Biochemist: What is the target, and where does the binder sit?

Structural biologist: It is a superoxide dismutase from Pseudomonadota. Our nanobody is modelled against the loop residues Glu16 to Phe18 and Ala89 to Arg92, and a helical surface including Tyr172, Asp178, Ser181, Gly182 and His186. Every structure and change in binding here is computed, with no measurement to confirm it.

Biochemist: We number sequentially along each chain, without an antibody scheme. The target is: MPLTLPSLPYDHGALEPFVSATTLKLHHSVHHAGYVDRVNALVRDTNLQGLPLRAIVERSAGDPRQRSLFNNAAQAWNHAFFWRSLHAAGKRNSPSPRLAARIARDLGGQAQLIEQLKSAALSVFGSGWAWLVERDGRLCVETTANADCPITTGAVPGLVIDVWEHAYYLDYQARRADYVSGVLGHLLDWGFAEQNLLAKEAQHA

The starting nanobody, our first parent sequence, is: QVQLVESGGALVQPGGSLRLSCAASGFTVDNAVLRWYRQAPGKEREWVAGMADGDKYISYEDSVKGRFTISRDDARNTVYLQMNSLKPEDTAVYYCNVANGVEYWGQGTQVTVSS

A model of the two together, with the target as the first chain:
């Protein structure tokens, strides 16, 4: 059955004033929807039709003959993950004591993590993403170019910020740093991060 | 206890101006997401303007851009909405909203724009 565009977890105005309702609407209903539509078109009448999106991402990764499928599937996955990485402005949450302890151990504390994410997001040359992940048992900050995604290289993603220009250019133009600071300082959903990082860690082998 | 009290709503003619005030107590507005909403008769409450992180992040709903200005006075712990070039479509109850982990709402103040 075809993949569907997942609903946003919040209304179009929920990220104001950090991300405009116009940007969020276009980002979801045009860019994210476009990636979903392209995946459905590319898998039609293939042995990938009907697989979950994550499986399509993993099976298409690293095959040059499937680069277009990978790019669209990974972008669809990355965008769905991005929406869940954020909560409504002013709704604030904080890492639980367990997650905070892991952040302190592996990254030096929440302030240091935020600085690393900001630095990573600003270092992306062109289009890409900055991630909080777990890799080899440790939390770390990684970047990916274009559509690339940490699930294809053995990492467990916890949170992501989109630094493709379509994510911020209507609101911020060249001021990527202001966009990044607004998102990282005000919108991160640490509850979602904990679900991804601690629940999967607890499942071990 | 957090309390938000709006004032400044009135009856005005089209093209007129009003300034709404929202006085906060029980917390400081300094670190909060500050917003104005409005609700016209028979319609759902809609976002109008927002401000966060001091004045670093400010945005407006499209129909009010260039006419409305959100601002704050930290010494008085008060949020303002300056409304210029008012139109009949701006008629609504205006609500102050402050979010700092939890959302707080004022009681609302009526703005009526009528010739």
């Amino acid at each position: 059955m075809p993949l569907t565009l997942p609903s946003l977890p919040y209304d179009h105005g929920a990220l104001e004033p950090f991300v405009s309702a116009t940007t969020l609407k276009l980002h979801h209903s045009v860019h994210h929807a476009g990636y979903v539509d392209r995946v459905n078109a590319l898998v039609r009448d293939t042995n990938l039709q009907g697989l979950p999106l994550r499986a399509i991402v993993e099976r298409s990764a690293g095959d040059p003959r499937q680069r277009s499928l990978f790019n669209n599937a990974a972008q669809a996955w990355n965008h769905a993950f991005f929406w869940r990485s954020l909560h409504a402005a002013g709704k604030r949450n904080s890492p639980s004591p367990r997650l905070a302890a892991r952040i302190a151990r592996d990254l030096g504390g929440q302030a240091q993590l935020i600085e690393q994410l900001k630095s990573a997001a600003l270092s992306v040359f062109g289009s890409g993403w900055a991630w909080l992940v777990e890799r080899d048992g440790r939390l770390c900050v990684e970047t990916t170019a274009n559509a690339d995604c940490p699930i294809t290289t053995g990492a467990v993603p916890g949170l992501v910020i989109d630094v493709w220009e379509h994510a911020y250019y209507l609101d911020y133009q060249a001021r990527r740093a202001d966009y990044v600071s607004g998102v990282l300082g005000h919108l991160l959903d640490w509850g979602f991060a904990e679900q991804n990082l601690l629940a999967k860690e607890a499942q071990h082998a | 206890q957090v309390q938000l009290v709006e004032s400044g709503g009135a009856l005005v003619q089209p093209g007129g101006s009003l300034r709404l005030s929202c006085a906060a107590s029980g917390f400081t507005v300094d670190n909060a997401v500050l917003r104005w909403y409005r609700q016209a008769p028979g319609k759902e409450r809609e976002w109008v303007a927002g401000m966060a992180d001091g004045d670093k992040y400010i945005s407006y709903e499209d129909s009010v851009k260039g006419r409305f200005t959100i601002s704050r006075d930290d010494a008085r712990n008060t949020v303002y909405l300056q409304m210029n070039s008012l139109k009949p479509e701006d008629t609504a109850v205006y609500y102050c909203n402050v979010a700092n982990g939890v959302e707080y709402w004022g009681q609302g103040t009526q703005v009526t724009v009528s010739s």

With leucine in place of Val33, histidine in place of Tyr57 and glutamate in place of Ser59, would the binder hold on more firmly?

Structural biologist: No, far less firmly, the prediction says. In the parent sequence, Val33 rests against the target's Ala89 and Gly90, and Ser59 hydrogen-bonds to its Glu16. Tyr57 lies against target Pro17, Phe18, Tyr172 and Gly182, hydrogen-bonding to the backbone of Asp178 and Gly182. The variant has no reliable pose, and the three edits can't be separated here.

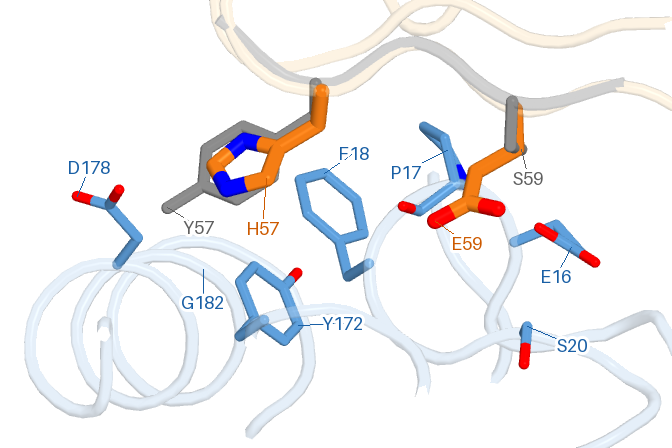
Histidine in place of Tyr57 and glutamate in place of Ser59, overlaid on the parent pose near target Glu16, Pro17 and Phe18, with old side chains gray, new ones orange and the target blue. Here and below, any dashes link polar atoms that lie close in one sampled model; the text counts only contacts that most of the models share.

Biochemist: Do arginine in place of Gly50, tryptophan in place of Ile58 and leucine in place of Asn100 strengthen or weaken the complex?

Structural biologist: They are predicted to weaken it greatly. Gly50 and Ile58 only graze the target's Pro17, while Asn100 hydrogen-bonds to its Arg92. No convincing pose remains. Added bulk or the lost polar group could be responsible.

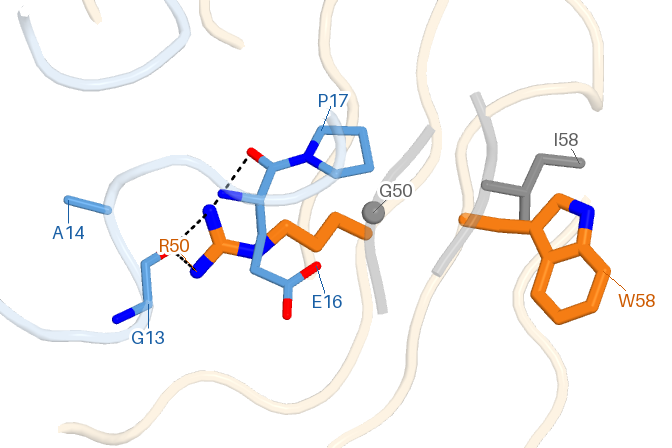
Arginine in place of Gly50 and tryptophan in place of Ile58, near target Glu16 and Pro17.

Biochemist: Is aspartate in place of Asn100 favourable or unfavourable?

Structural biologist: Favourable, as computed. The hydrogen bond to target Arg92 becomes a salt bridge, and the binder's Asp53 gains a hydrogen bond to target His186. Aspartate keeps asparagine's shape while adding a charge that complements arginine, which plausibly helps. This becomes the parent sequence.

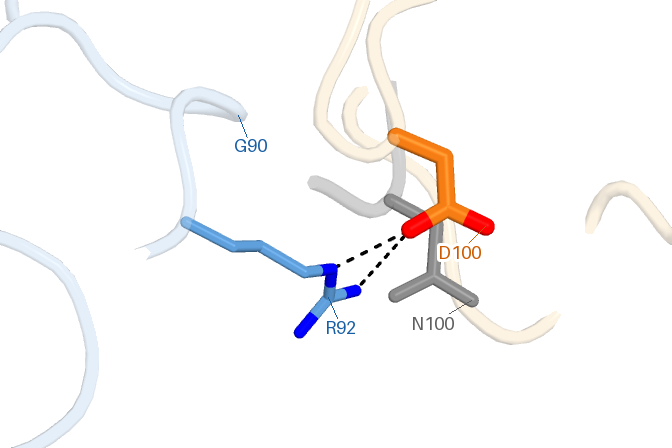
Aspartate in place of Asn100, with target Gly90 and Arg92.

Biochemist: Would arginine in place of Lys56 give a firmer hold?

Structural biologist: No, the predicted hold is about the same. Lys56 has no consistent contact, whereas arginine forms a salt bridge with target Asp178. Exposed ion pairs can gain little over their interactions with water, which may apply here. The parent sequence stays.

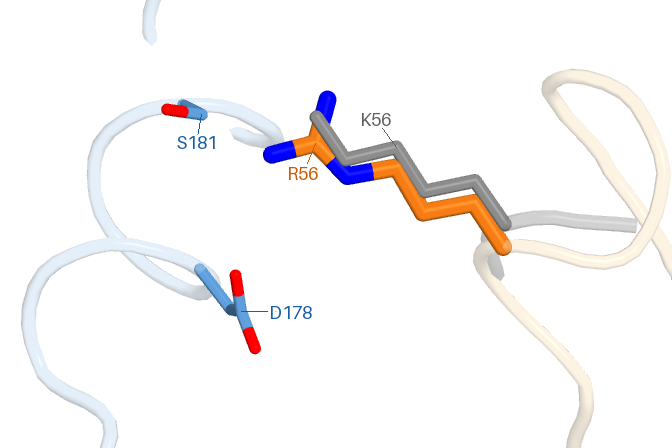
Arginine in place of Lys56, with target Asp178 and Ser181.

Biochemist: Does asparagine in place of Gly50 strengthen or weaken the complex?

Structural biologist: It weakens it sharply in the model. Glycine just brushes target Pro17, and with asparagine there is no dependable pose. Together with the arginine variant, that suggests little room for a side chain here, so we keep glycine.

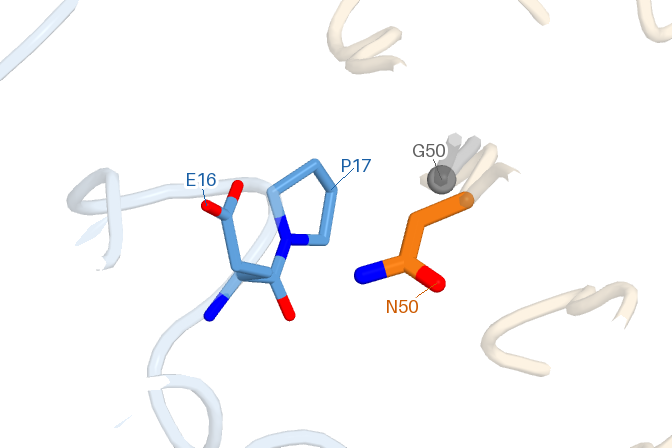
Asparagine in place of Gly50, near target Glu16 and Pro17.

Biochemist: Are glycine in place of Ala52, isoleucine in place of Asp100 and isoleucine in place of Val102 favourable or unfavourable?

Structural biologist: Neither; together they are predicted to be neutral. Losing Ala52's methyl group loosens contact with target Pro17 and Phe18. The salt bridge to Arg92 goes, and both isoleucines merely skim the target's Gly90. The contacts don't explain why these losses are tolerated. Nothing carries forward.

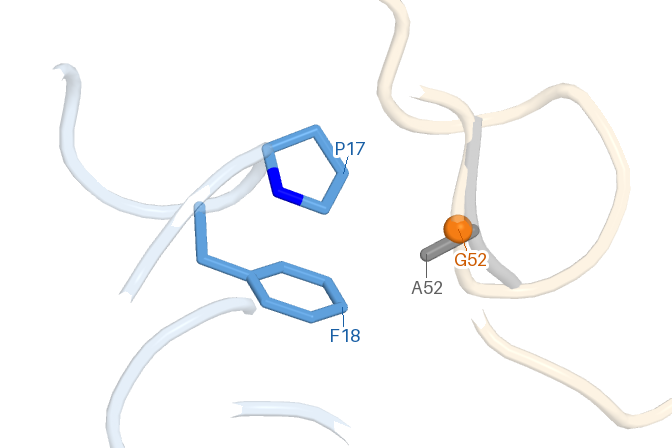
Glycine in place of Ala52, with target Pro17 and Phe18.

Biochemist: With phenylalanine in place of Arg35, would the binder grip more firmly?

Structural biologist: No, the expected grip is much weaker. Arg35 donates a hydrogen bond to the backbone of target Ala89. Phenylalanine has no side-chain donor, which may be why the variant finds no settled pose. Arginine stays.

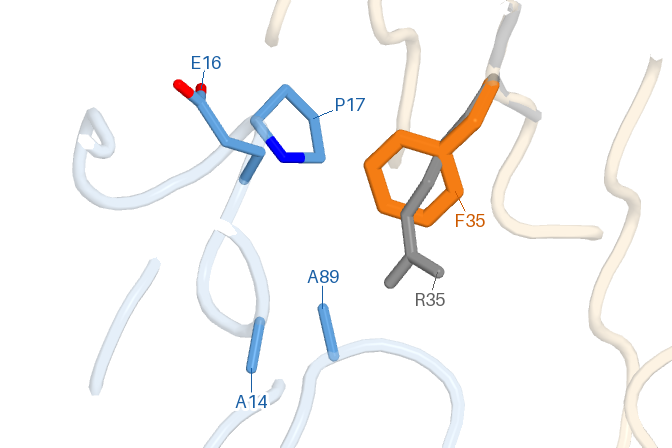
Phenylalanine in place of Arg35, overlaid on the parent pose near target Glu16, Pro17 and Ala89.

Biochemist: Does glutamate in place of Ser59, by itself, strengthen or weaken the complex?

Structural biologist: The computed complex is far weaker. Serine hydrogen-bonds to target Glu16 and nestles against Pro17, while glutamate yields no trustworthy pose. It probably sets like charges together, as well as being larger. We keep serine, and this edit alone could account for the first variant's result.

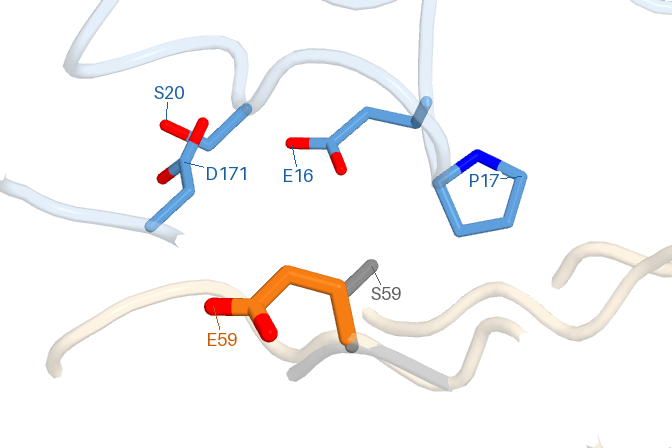
Glutamate in place of Ser59, near target Glu16, Pro17 and Asp171.

Biochemist: Is isoleucine in place of Val33 favourable or unfavourable?

Structural biologist: It is predicted to be favourable. Valine contacts target Ala89 and Gly90; the longer isoleucine keeps Ala89 and reaches Phe18 instead. Elsewhere, Ala52 loses target Pro17, Asp53 retains only its hydrogen bond to His186, and Asp100 loses its salt bridge to Arg92. Better hydrophobic contact with the aromatic ring seems to outweigh all that. This is the new parent sequence.

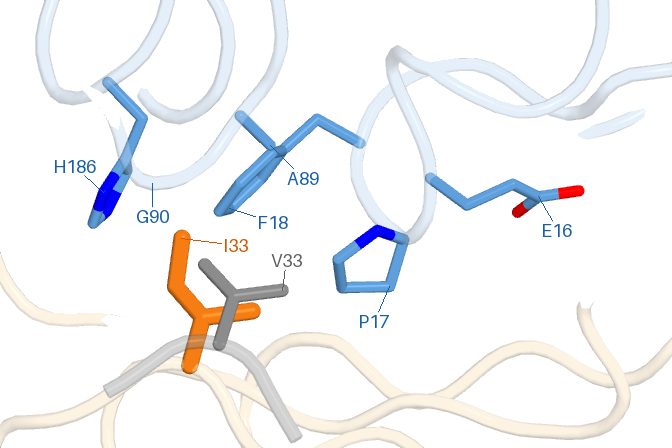
Isoleucine in place of Val33, with target Phe18, Ala89 and Gly90.

Biochemist: Would isoleucine in place of Ala52, threonine in place of Asp53 and phenylalanine in place of Tyr57 tighten the hold?

Structural biologist: No, the modelled hold is far looser. In the parent sequence, Ala52 touches target Phe18, Asp53 hydrogen-bonds to His186, and Tyr57 bonds to the helix backbone. The variant has no credible pose. Crowding at 52 or losing tyrosine's hydroxyl might matter, but no edit is isolated.

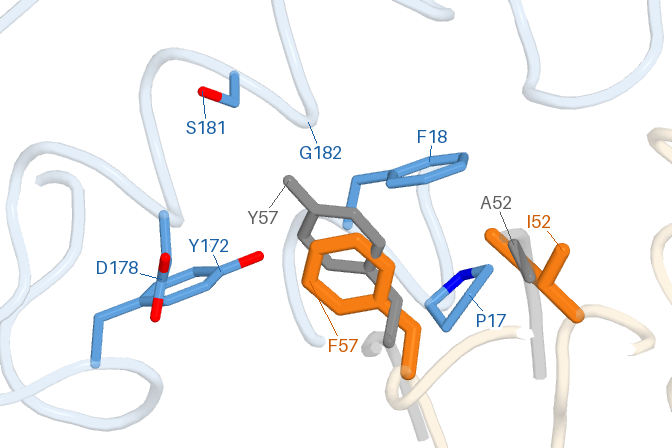
Phenylalanine in place of Tyr57 and isoleucine in place of Ala52, near target Pro17, Phe18 and Gly182.

Biochemist: Does leucine in place of Tyr57 strengthen or weaken the complex?

Structural biologist: It is predicted to weaken it greatly, leaving no reliable pose. Tyrosine spans the target's Pro17 and Phe18 on one side and Tyr172, Asp178 and Gly182 on the other. Leucine is shorter and has neither ring nor hydroxyl, so hydrophobicity alone appears insufficient. Tyrosine stays.

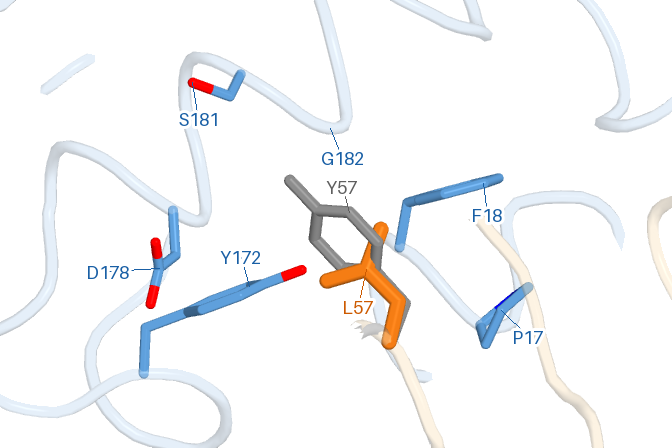
Leucine in place of Tyr57, overlaid on the parent pose near target Phe18, Tyr172, Asp178 and Gly182.

Biochemist: Is aspartate in place of Val102 favourable or unfavourable?

Structural biologist: Neither; it looks neutral in the prediction. Both residues only brush target Gly90, so the charge presumably stays in solvent. The parent sequence is unchanged.

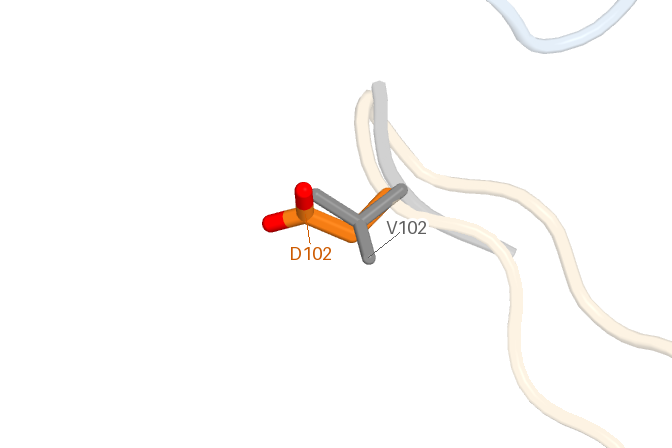
Aspartate in place of Val102, with no target residue near enough to draw.

Biochemist: With asparagine in place of Tyr57, leucine in place of Ala99 and tryptophan in place of Gly101, would the binder hold more firmly?

Structural biologist: No, much less firmly, as computed. Ala99 sits against target Gly90, and Gly101 makes a backbone-to-backbone hydrogen bond with it. Larger residues could obstruct that close approach, but Tyr57's ring is gone too. With no convincing pose, I can't divide the blame.

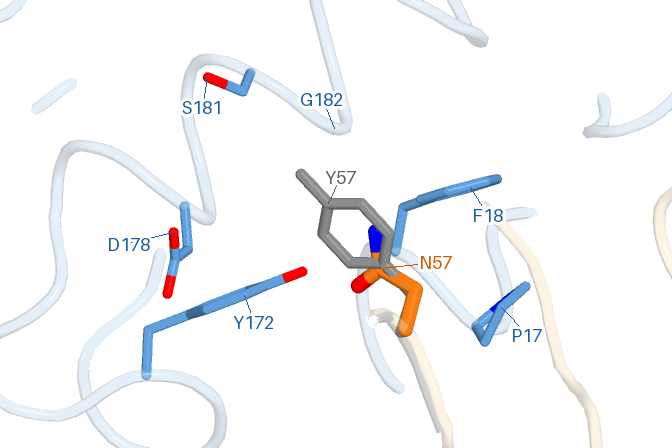
Asparagine in place of Tyr57, overlaid on the parent pose near target Phe18, Asp178 and Gly182.

Biochemist: Do isoleucine in place of Val29, valine in place of Ile33 and asparagine in place of Asp100 strengthen or weaken the complex?

Structural biologist: They weaken it, by prediction. Position 29 makes no lasting contact either way. Val33 trades target Phe18 for Gly90, and Asn100 only grazes Gly90 and Arg92. Ala52 regains target Pro17, but Asp53 loses its hydrogen bond to His186. Undoing both earlier gains is the likely cause, so the parent sequence stands.

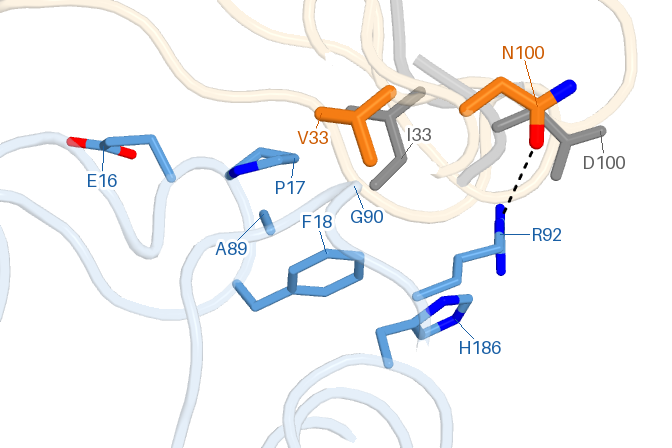
Valine in place of Ile33 and asparagine in place of Asp100, near target Phe18, Gly90 and Arg92.

Biochemist: Are serine in place of Thr28, leucine in place of Ile33 and arginine in place of Lys56 favourable or unfavourable?

Structural biologist: Favourable, in the model. Position 28 stays clear of the target. Leu33 keeps target Phe18 and Ala89 and adds Pro17. Where lysine barely reached Asp178 and Ser181, Arg56 makes a salt bridge and a hydrogen bond, respectively. Arginine alone was neutral earlier, so leucine's fit may contribute, but neither can claim the credit. All three enter the parent sequence.

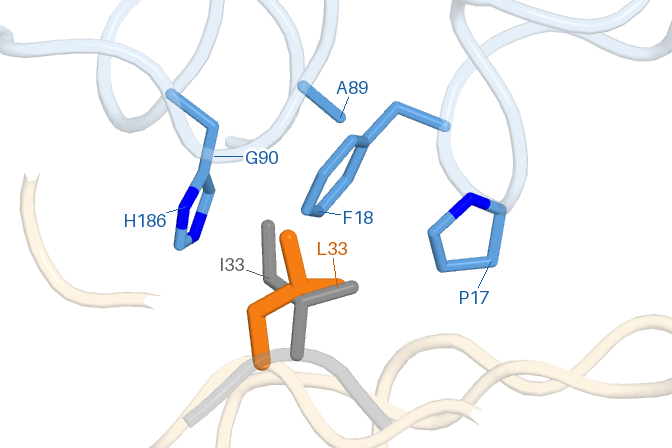
Leucine in place of Ile33, with target Pro17, Phe18 and Ala89.

Biochemist: Would phenylalanine in place of Tyr57, leucine in place of Ser59 and asparagine in place of Asp100 give a firmer hold?

Structural biologist: No, a far weaker one is predicted. Phe57 retains only target Phe18 and Gly182, without the backbone hydrogen bonds. Leu59 touches Pro17, Ser20 and Asp171 but cannot hydrogen-bond to Glu16, and Arg35 loses its bond to target Ala89. Asn100 gains one to Arg92, apparently too little to offset these combined losses.

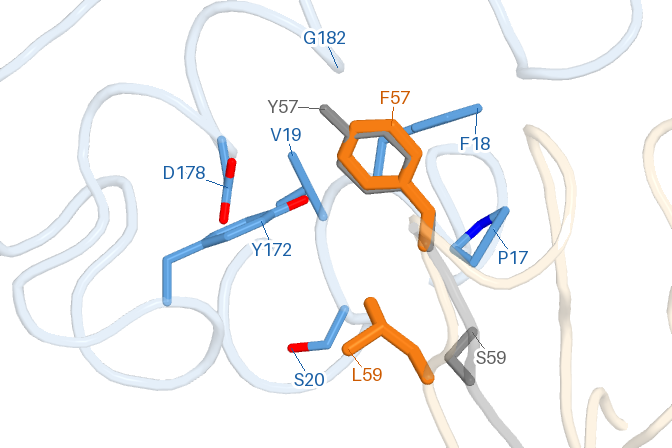
Phenylalanine in place of Tyr57 and leucine in place of Ser59, near target Pro17, Phe18 and Gly182.

Biochemist: Which design comes out best overall?

Structural biologist: The one carrying Ser28, Leu33, Arg56 and Asp100. It is predicted to bind far better than the start, with a confidently modelled interface. Its sequence is: QVQLVESGGALVQPGGSLRLSCAASGFSVDNALLRWYRQAPGKEREWVAGMADGDRYISYEDSVKGRFTISRDDARNTVYLQMNSLKPEDTAVYYCNVADGVEYWGQGTQVTVSS

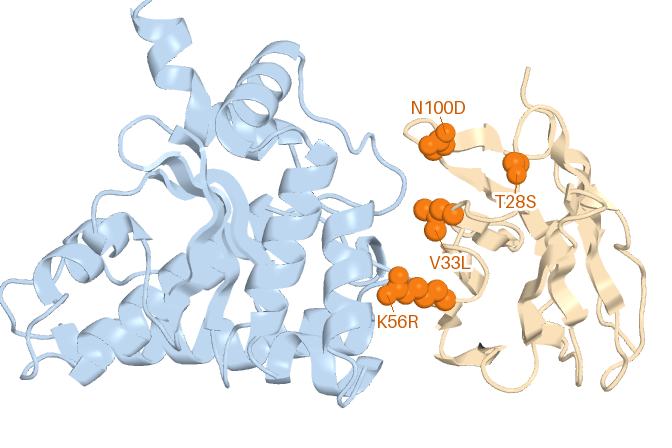
The whole final complex, with the target pale blue, the binder pale orange and side chains that differ from the start as orange spheres.

Biochemist: So what does this target want from a binder?

Structural biologist: The predictions favour hydrophobic contact around its Pro17 and Phe18, ringed by hydrogen bonds. On the binder, that means tyrosine at 57, offering both ring and hydroxyl, and leucine or isoleucine at 33 to reach Phe18. They also favour Arg35 for the target's Ala89 backbone and a small hydrogen-bonding serine at 59 for its Glu16, which Trp47 also contacts.

The best model pairs binder Asp53 with target His186, and Arg56 with Asp178 and Ser181, while the small Ala99 and Gly101 meet Gly90. Aspartate is preferred to asparagine at 100, although its salt bridge does not persist. Position 102 seems tolerant.

The predictions argue against bulk at Gly50, a negative charge at 59, and replacing Arg35 or Tyr57 with side chains that give up their hydrogen bonds.